Student: The target is a DUF371 domain-containing protein from Natranaeroarchaeum.

Target sequence: MEERISAHGHKHVSADHASTFEVTTDDFLTPAGDCILAIEADRAPADFDPEFVDACQDAEATITATVEVGGMSQSVTGSGHPDLSFESDRSAVVRASDHVDDRTVTVNADHGAIGIDDEIVDALAAGTELTLTLEVE

Starting minibinder: NRRRVERARAELLRFIRDVRRARAGELSPDMVDMLDRYWEVAAAATTVRELRLLSKQFKGRLGSV

Folding the sequences together gives this model.
């Protein structure tokens, strides 16, 4: 089962945050937002199919987040969690920690924004389109 | 004007300080780094718009609850 979000980068994308990365529906990014990879997302967790959400609400579930940017692709693997609410209508957050809030789509991920390849980050800083695909197993 | 910028900056810096104080016993390294980064960018901002966007982003990053 999968869900997709389309968004695009921004000149202030730095991807310096160690524990998270984020795709937001906001139409802005300040230099302080070091976890945010993309803005103007067309969807948020609140838009996801209930069957996908149910599958993610399990600590034994494996959730793979794949970013596709400018013909480049990178995947990060995390876990589900029974407390994932998928209630945010604003942002999707991949977390390398086990913290859960209404934006969190996976926990215990292999890395946050700092683990995204420099070539992908450079393309995002140029404003390139990003597709985020979340797959639950 | 400069007066509006200074008021907006002071308001944001106070909010960041209040968060740091309210969570003083629970500040993870990631939280400390985030608070410091937003403080630094707020201190350097030159327009009300920059400070307003920074405040909005900071609050969203703290979570919705």
């Amino acid at each position: 089962m999968e869900e997709r979000i389309s968004a695009h980068g921004h000149k202030h994308v730095s991807a310096d945050h160690a524990s998270t990365f984020e795709v937001t529906t906001d139409d802005f990014l300040t230099p302080a937002g070091d976890c945010i990879l993309a803005i103007e997302a067309d969807r948020a967790p609140a838009d996801f199919d209930p069957e996908f959400v149910d599958a993610c609400q399990d600590a034994e579930a494996t959730i793979t987040a794949t970013v596709e940017v400018g013909g480049m692709s990178q995947s990060v693997t995390g876990s589900g969690h029974p407390d994932l609410s998928f209630e945010s209508d604003r942002s999707a957050v991949v977390r390398a920690s086990d913290h859960v809030d209404d934006r969190t789509v996976t926990v215990n991920a292999d890395h946050g924004a700092i683990g995204i390849d420099d070539e992908i980050v450079d393309a995002l800083a140029a404003g390139t389109e990003l597709t985020l695909t979340l797959e639950v197993e | 004007n400069r007066r509006r910028v200074e008021r907006a900056r002071a308001e944001l810096l106070r909010f960041i300080r209040d968060v740091r104080r309210a969570r003083a016993g629970e500040l993870s390294p990631d939280m400390v780094d985030m608070l410091d980064r937003y403080w630094e960018v707020a201190a350097a901002a030159t327009t009300v718009r920059e400070l307003r966007l920074l405040s909005k982003q900071f609050k969203g990053r703290l979570g919705s609850v």

Tutor: All structures and binding outcomes here are computed rather than measured.

Student: The first trial makes Q57R and R61K in the binder's third helix. Gln57 contacts the target's Phe28, Thr30, Gly33 and Ile36. Arg61 forms a salt bridge with target Asp34 and touches His17, Ala32, Cys35 and Arg103. Where does the variant land relative to the start?

Tutor: Far below it in the predictions, so the start remains the working design. The variant has no reliable placement on the target. Arginine may crowd the target loop, or lysine may miss arginine's hydrogen bonds, but the effects cannot be separated.

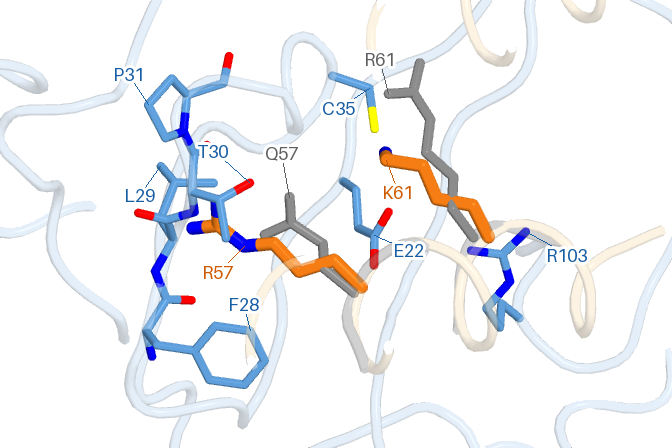
Q57R and R61K overlaid on the earlier pose near target Phe28, Thr30 and Arg103, with old side chains gray, new ones orange and target residues blue. These views use one predicted model apiece and draw its polar contacts as dashes; the text counts only contacts that most of the models share.

Student: Binder Leu53 rests against target Phe28. How would L53T change engagement?

Tutor: It is predicted to weaken it. Thr53 touches target Phe28 and Thr30, while binder Arg37 loses its salt bridge to target Asp34. A small polar side chain probably covers the aromatic ring less well.

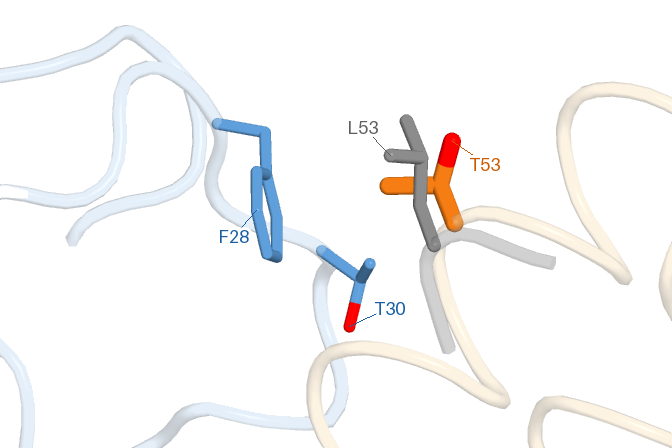
L53T beside target Phe28 and Thr30.

Student: Binder Tyr38, in the second helix, touches target Ala32, and binder Gln57 hydrogen-bonds to target Thr30 and Gly33. How does Y38I with Q57D compare in affinity?

Tutor: It is predicted to fall far short, with no dependable pose. Aspartate may be too short to reach glutamine's partners, though losing tyrosine could also matter.

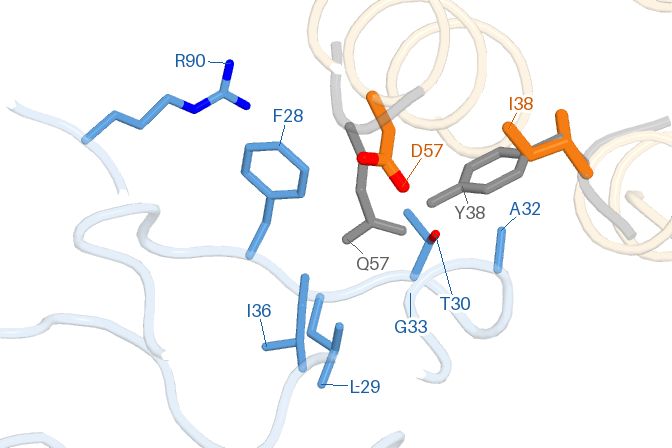
Y38I and Q57D near target Thr30, Ala32 and Gly33.

Student: Binder Asp30, in the second helix, hydrogen-bonds to target Ser19. Where does D30E land when paired with L53V at the contact with target Phe28?

Tutor: Far below the working design, as computed, and its placement is uncertain. Glutamate might overshoot its partner, or valine, shorter and less suited to helices, might loosen the packing.

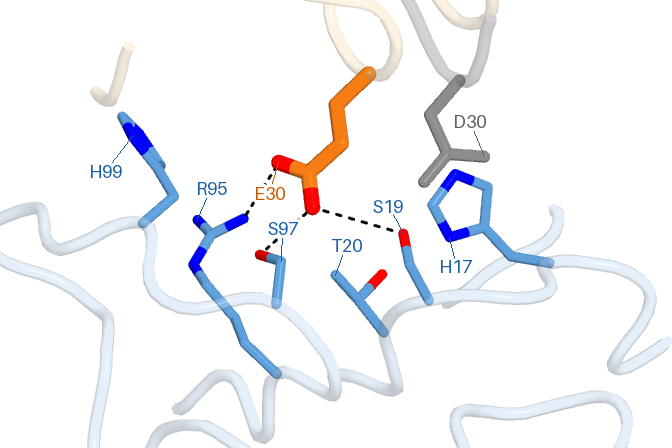
D30E near target Ser19, Arg95 and Ser97.

Student: Binder Asp33 has no consistent target contact, while Leu53 has target Phe28. How would D33E with L53F change engagement?

Tutor: Predicted engagement weakens sharply, and no clear binding arrangement emerges. A rigid ring may not fit where leucine does, but neither edit is tested alone.

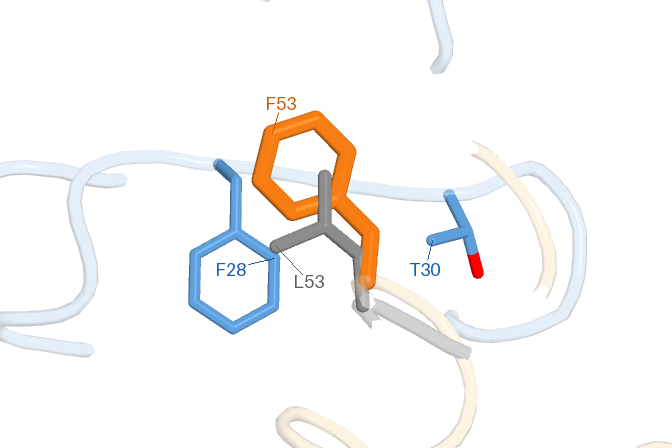
L53F beside target Phe28 and Thr30.

Student: Binder Val41, in the second helix, touches target Pro31 and Ala32, and binder Arg61 pairs with target Asp34. How does V41L with R61Y compare?

Tutor: Its expected affinity falls far short, without a trustworthy pose. Tyrosine cannot make arginine's salt bridge, and leucine may crowd the target loop; either could contribute.

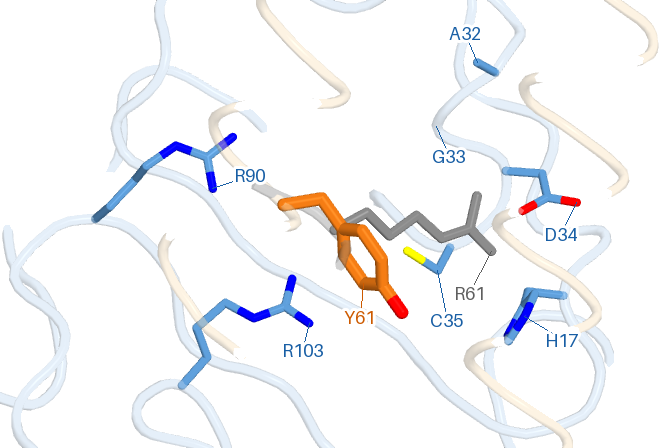
R61Y near target His17, Asp34 and Arg103.

Student: Where does L53M alone land, replacing the leucine against target Phe28?

Tutor: Below the working design in the predictions. Met53 still touches that ring, so the contacts don't explain the drop. Leucine's branched shape may simply fit better.

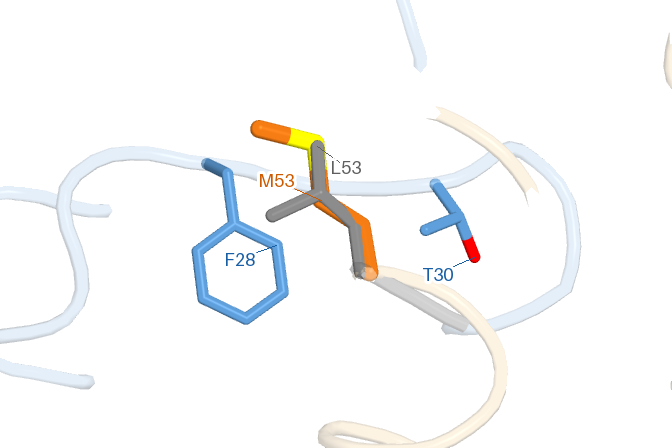
L53M beside target Phe28 and Thr30.

Student: Binder Ser28 sits in a loop with no lasting target contact. How would S28H change engagement?

Tutor: It strengthens predicted engagement and joins the working design. His28 hydrogen-bonds to target Asp98 and lies against His99, probably because its ring reaches farther than serine can.

Nearby, binder Asp30 gains a salt bridge to target Arg95 and a hydrogen bond to Ser97, and binder Asp33 bonds to target His17. In exchange, binder Arg37 loses target Asp34, and binder Arg61 loses its bond to target Ala32.

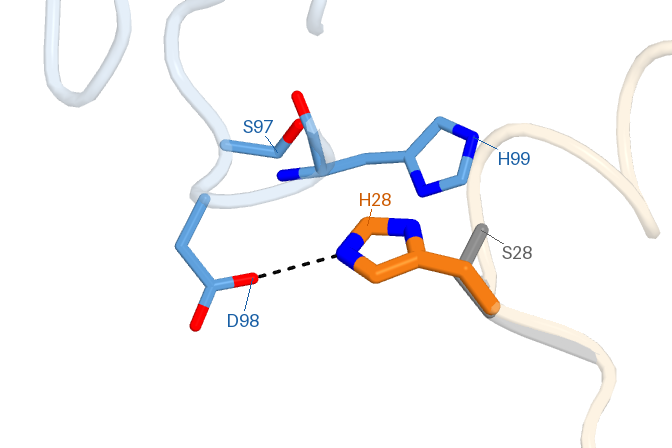
S28H near target Ser97, Asp98 and His99, with the old binder overlaid on the new pose.

Student: Binder Leu54 touches target Thr30, and binder Gln57 now contacts target Phe28, Thr30 and Gly33. How does L54M with Q57E compare in affinity?

Tutor: It is predicted to outperform the working design, and both edits are kept. Met54 spans target Thr30 and Ala32. Glu57 retains glutamine's partners and adds target Ile36 and a hydrogen bond to the Thr30 backbone. Binder Ser64 also gains a backbone bond with target Asp102.

Glutamate keeps glutamine's length, and its carboxylate may suit the loop's backbone NH groups, while methionine may extend the packing. Neither can take the credit alone.

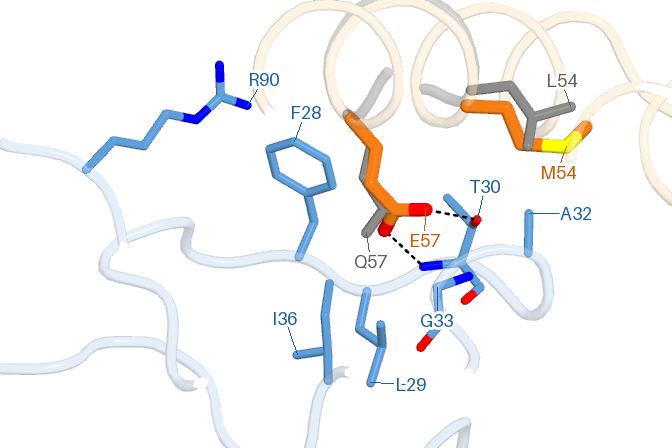
L54M and Q57E near target Phe28, Thr30, Ala32 and Gly33.

Student: Binder Met31, in the second helix, only grazes target His99. Where does M31E land?

Tutor: On par in the predictions, so it is not kept. Glu31 settles against that histidine, but the added contact apparently brings little.

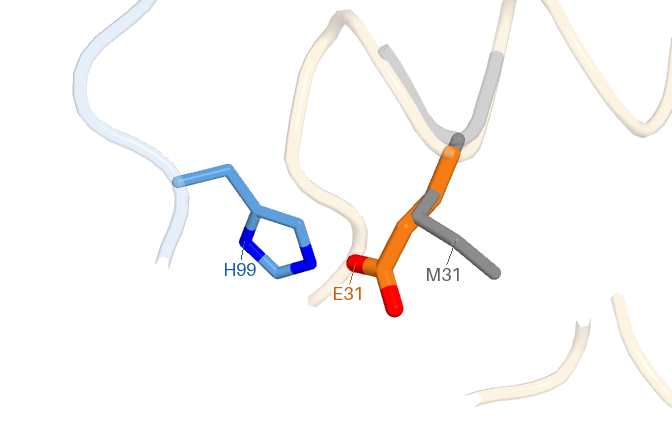
M31E beside target His99.

Student: Binder Gly60, in the third helix, just brushes target Arg90 and Arg103. How would G60W change engagement?

Tutor: It greatly weakens modelled engagement. Trp60 lies against both arginines and hydrogen-bonds to target Ser91, but binder Lys56, Glu57 and Ser64 lose contacts with target Arg90, Ile36 and Asp102, respectively. The bulky ring probably displaces its neighbours.

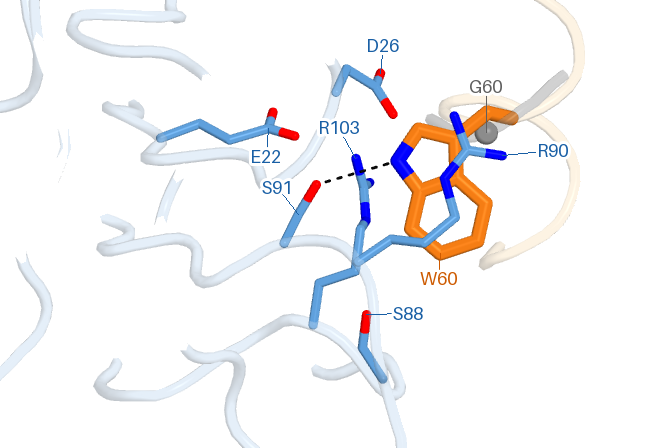
G60W near target Arg90, Ser91 and Arg103.

Student: Binder Arg37 now hydrogen-bonds to the target's Pro31 backbone and touches Ala32 and Asp34. Binder Tyr38 also meets that alanine. How does R37F with Y38R compare?

Tutor: Predicted affinity falls far short. Both positions keep their packing partners, but the Pro31 bond disappears, and binder Met54 and Glu57 lose target Ala32 and Ile36, respectively. Phenylalanine's inability to donate that bond may matter, as may placing a charge beside alanine.

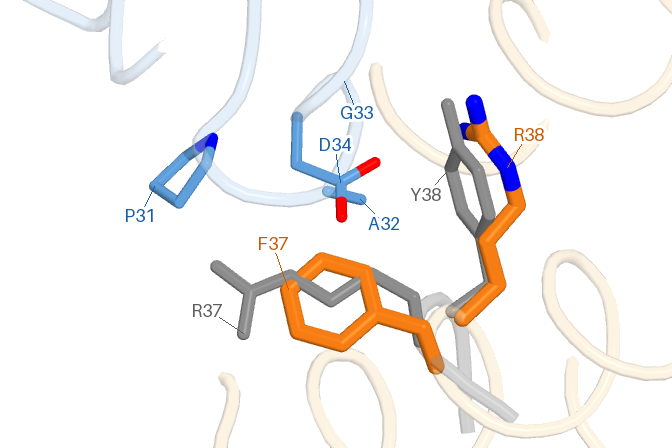
R37F and Y38R near target Pro31, Ala32 and Asp34.

Student: Binder Val32 has no regular target partner, and Tyr38 leans on target Ala32. Where does V32E with Y38H land?

Tutor: On par, as computed, and neither edit is kept. Glu32 finds no steady partner, and His38 retains the alanine contact despite shifts elsewhere. A smaller ring seems sufficient there.

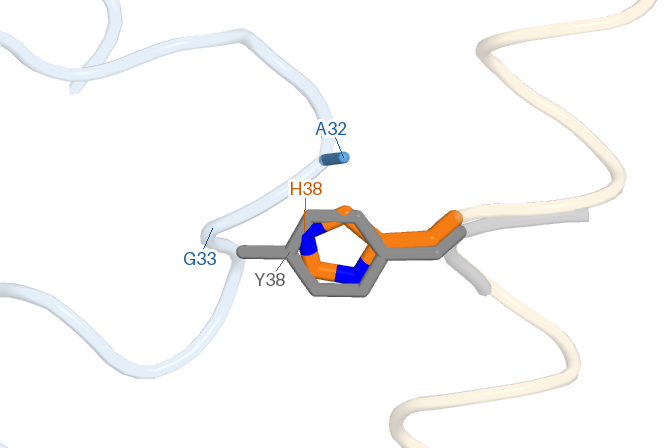
Y38H beside target Ala32 and Gly33.

Student: Binder Lys56 touches target Phe28, and its backbone bonds to target Arg90. How would K56R change engagement alongside M31E, at the faint contact with target His99?

Tutor: Predicted engagement is about unchanged, so the working design stays. Arg56 preserves both contacts, and Glu31 again meets the histidine. Arginine's long stem probably serves much as lysine's does.

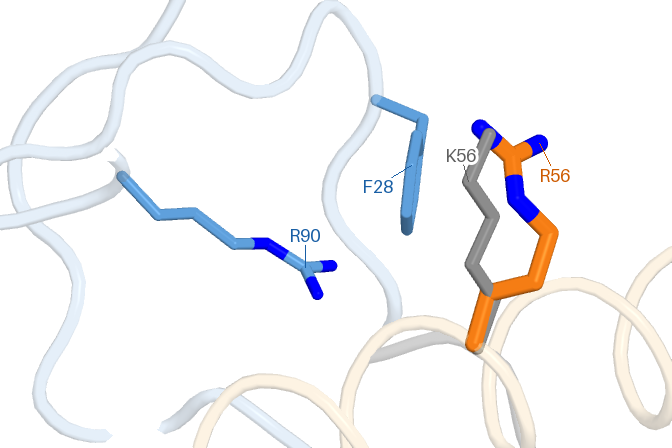
K56R near target Phe28 and Arg90.

Student: Binder His28 engages target Asp98 and His99. How does H28K compare in affinity?

Tutor: It is expected to fall short. Lys28 holds neither partner, and binder Asp30 loses target Arg95 and Ser97, despite gains elsewhere. This suggests that histidine's shape and hydrogen-bond geometry matter more than a positive charge near the aspartate.

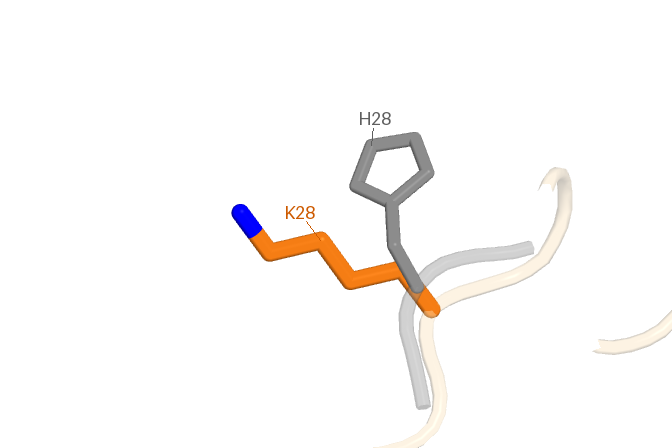
H28K, with the old binder overlaid on the new pose and no target residue near enough to draw.

Student: Binder Leu62, in the third helix, scarcely reaches target Asp101. Where does L62M land?

Tutor: Below the working design in the predictions. Met62 has no stable target contact, and binder Ser64 loses its backbone bonds to target Asp102. Leucine may help position the binder's tail.

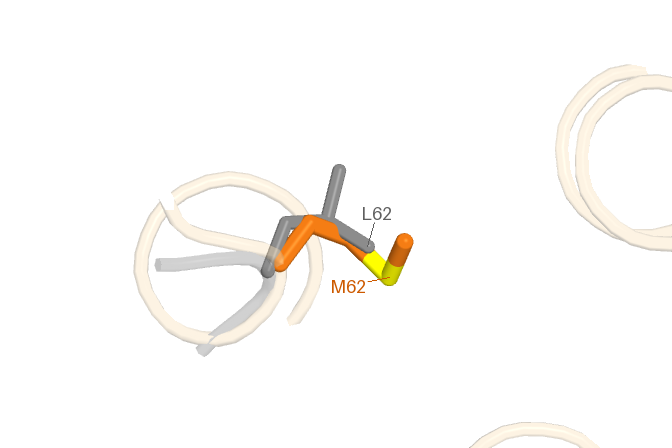
L62M, with no target residue near enough to draw.

Student: Binder Tyr38 touches target Ala32, while binder Ala43, in the same helix, has no consistent contact. How would Y38H with A43L change engagement?

Tutor: Modelled engagement stays about the same, and neither is kept. His38 maintains the packing, and Leu43 gains no target partner, which probably explains the tolerance.

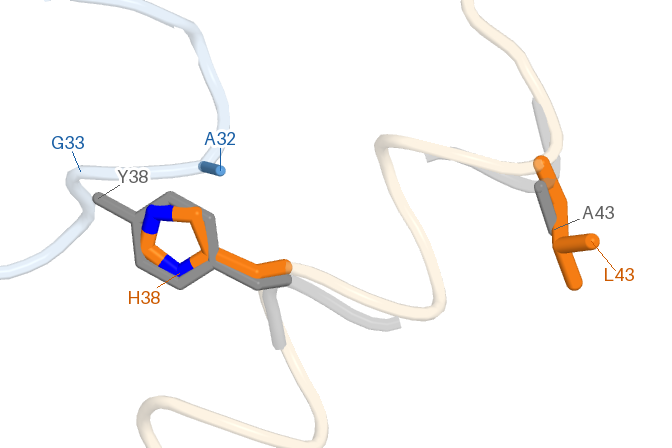
Y38H and A43L, with target Ala32 and Gly33.

Student: How does K56I compare, replacing the lysine that contacts target Phe28 and Arg90?

Tutor: Its predicted affinity closely matches the working design, which stays. Ile56 keeps both contacts, suggesting that this position contributes hydrocarbon surface and backbone, with little need for charge.

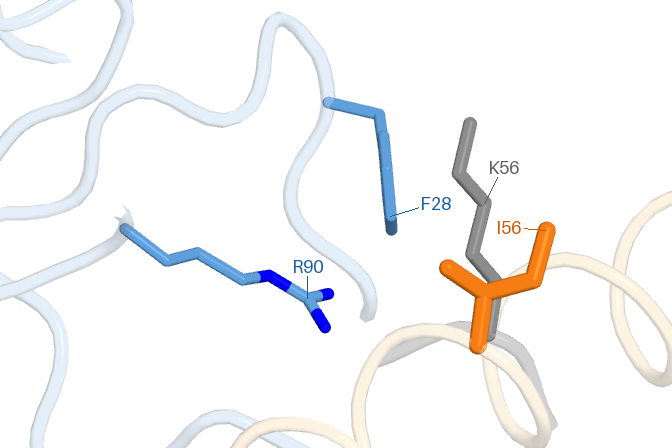
K56I near target Phe28 and Arg90.

Student: Binder His28 contacts target Asp98 and His99, and binder Met54 covers target Thr30 and Ala32. Where does H28N with M54N land?

Tutor: Below the working design, as predicted. Asn28 hydrogen-bonds to target His99 but misses Asp98, while Asn54 bonds to target Thr30 but misses Ala32. The shorter side chains may lack reach, though their effects cannot be separated.

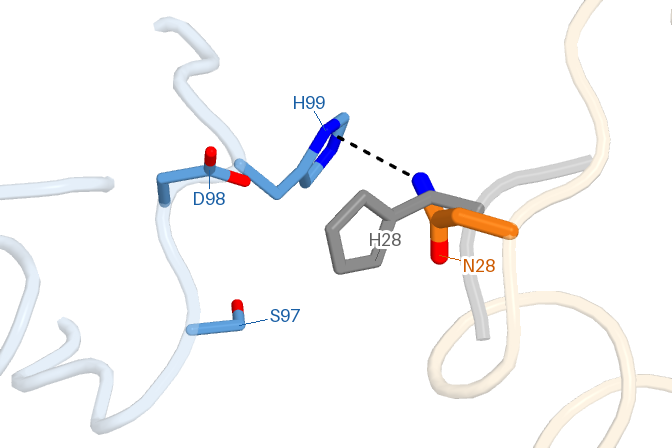
H28N near target Ser97, Asp98 and His99.

Student: Which design is best overall?

Tutor: The one carrying S28H, L54M and Q57E. It is predicted to bind far better than the start, with a confidently modelled interface.

Its sequence: NRRRVERARAELLRFIRDVRRARAGELHPDMVDMLDRYWEVAAAATTVRELRLMSKEFKGRLGSV

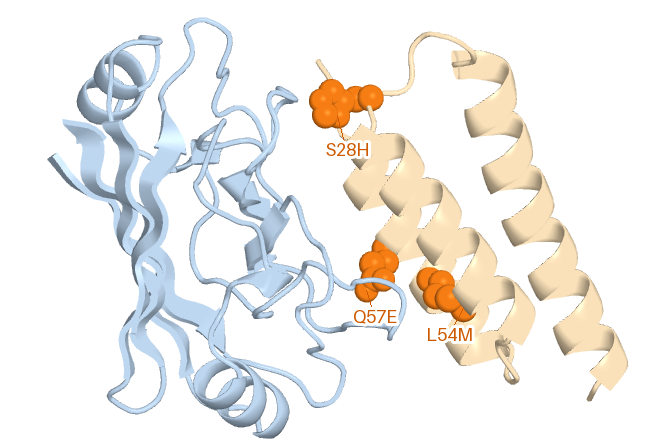
The final complex, with the target pale blue, the binder pale orange and side chains changed from the start as orange spheres.

Student: What does this target want from a binder?

Tutor: The predictions favor close packing along the target loop from Phe28 to Ile36. On the binder, that means leucine at 53, methionine at 54 together with a hydrogen-bonding glutamate at 57, and support from Arg37, Val41 and a ring at 38.

At the other patch, they favor binder His28 against target Asp98 and His99, binder Asp30 against target Ser19, Arg95 and Ser97, and binder Asp33 against target His17. Binder Arg61 ends up paired with target Glu22, and binder Ser64 bonds to target Asp102, perhaps helped by binder Leu62. Binder positions 30, 33, 37, 38, 41, 54, 57 and 61 change only in paired edits, so their individual needs are less certain.

The predictions tolerate the edits tried at binder positions 31, 32, 43 and 56. They disfavor tryptophan's bulk at 60, every tested replacement for His28, Leu53 or Leu62, and the pairs that put arginine or aspartate at 57 or remove Arg37 or Arg61.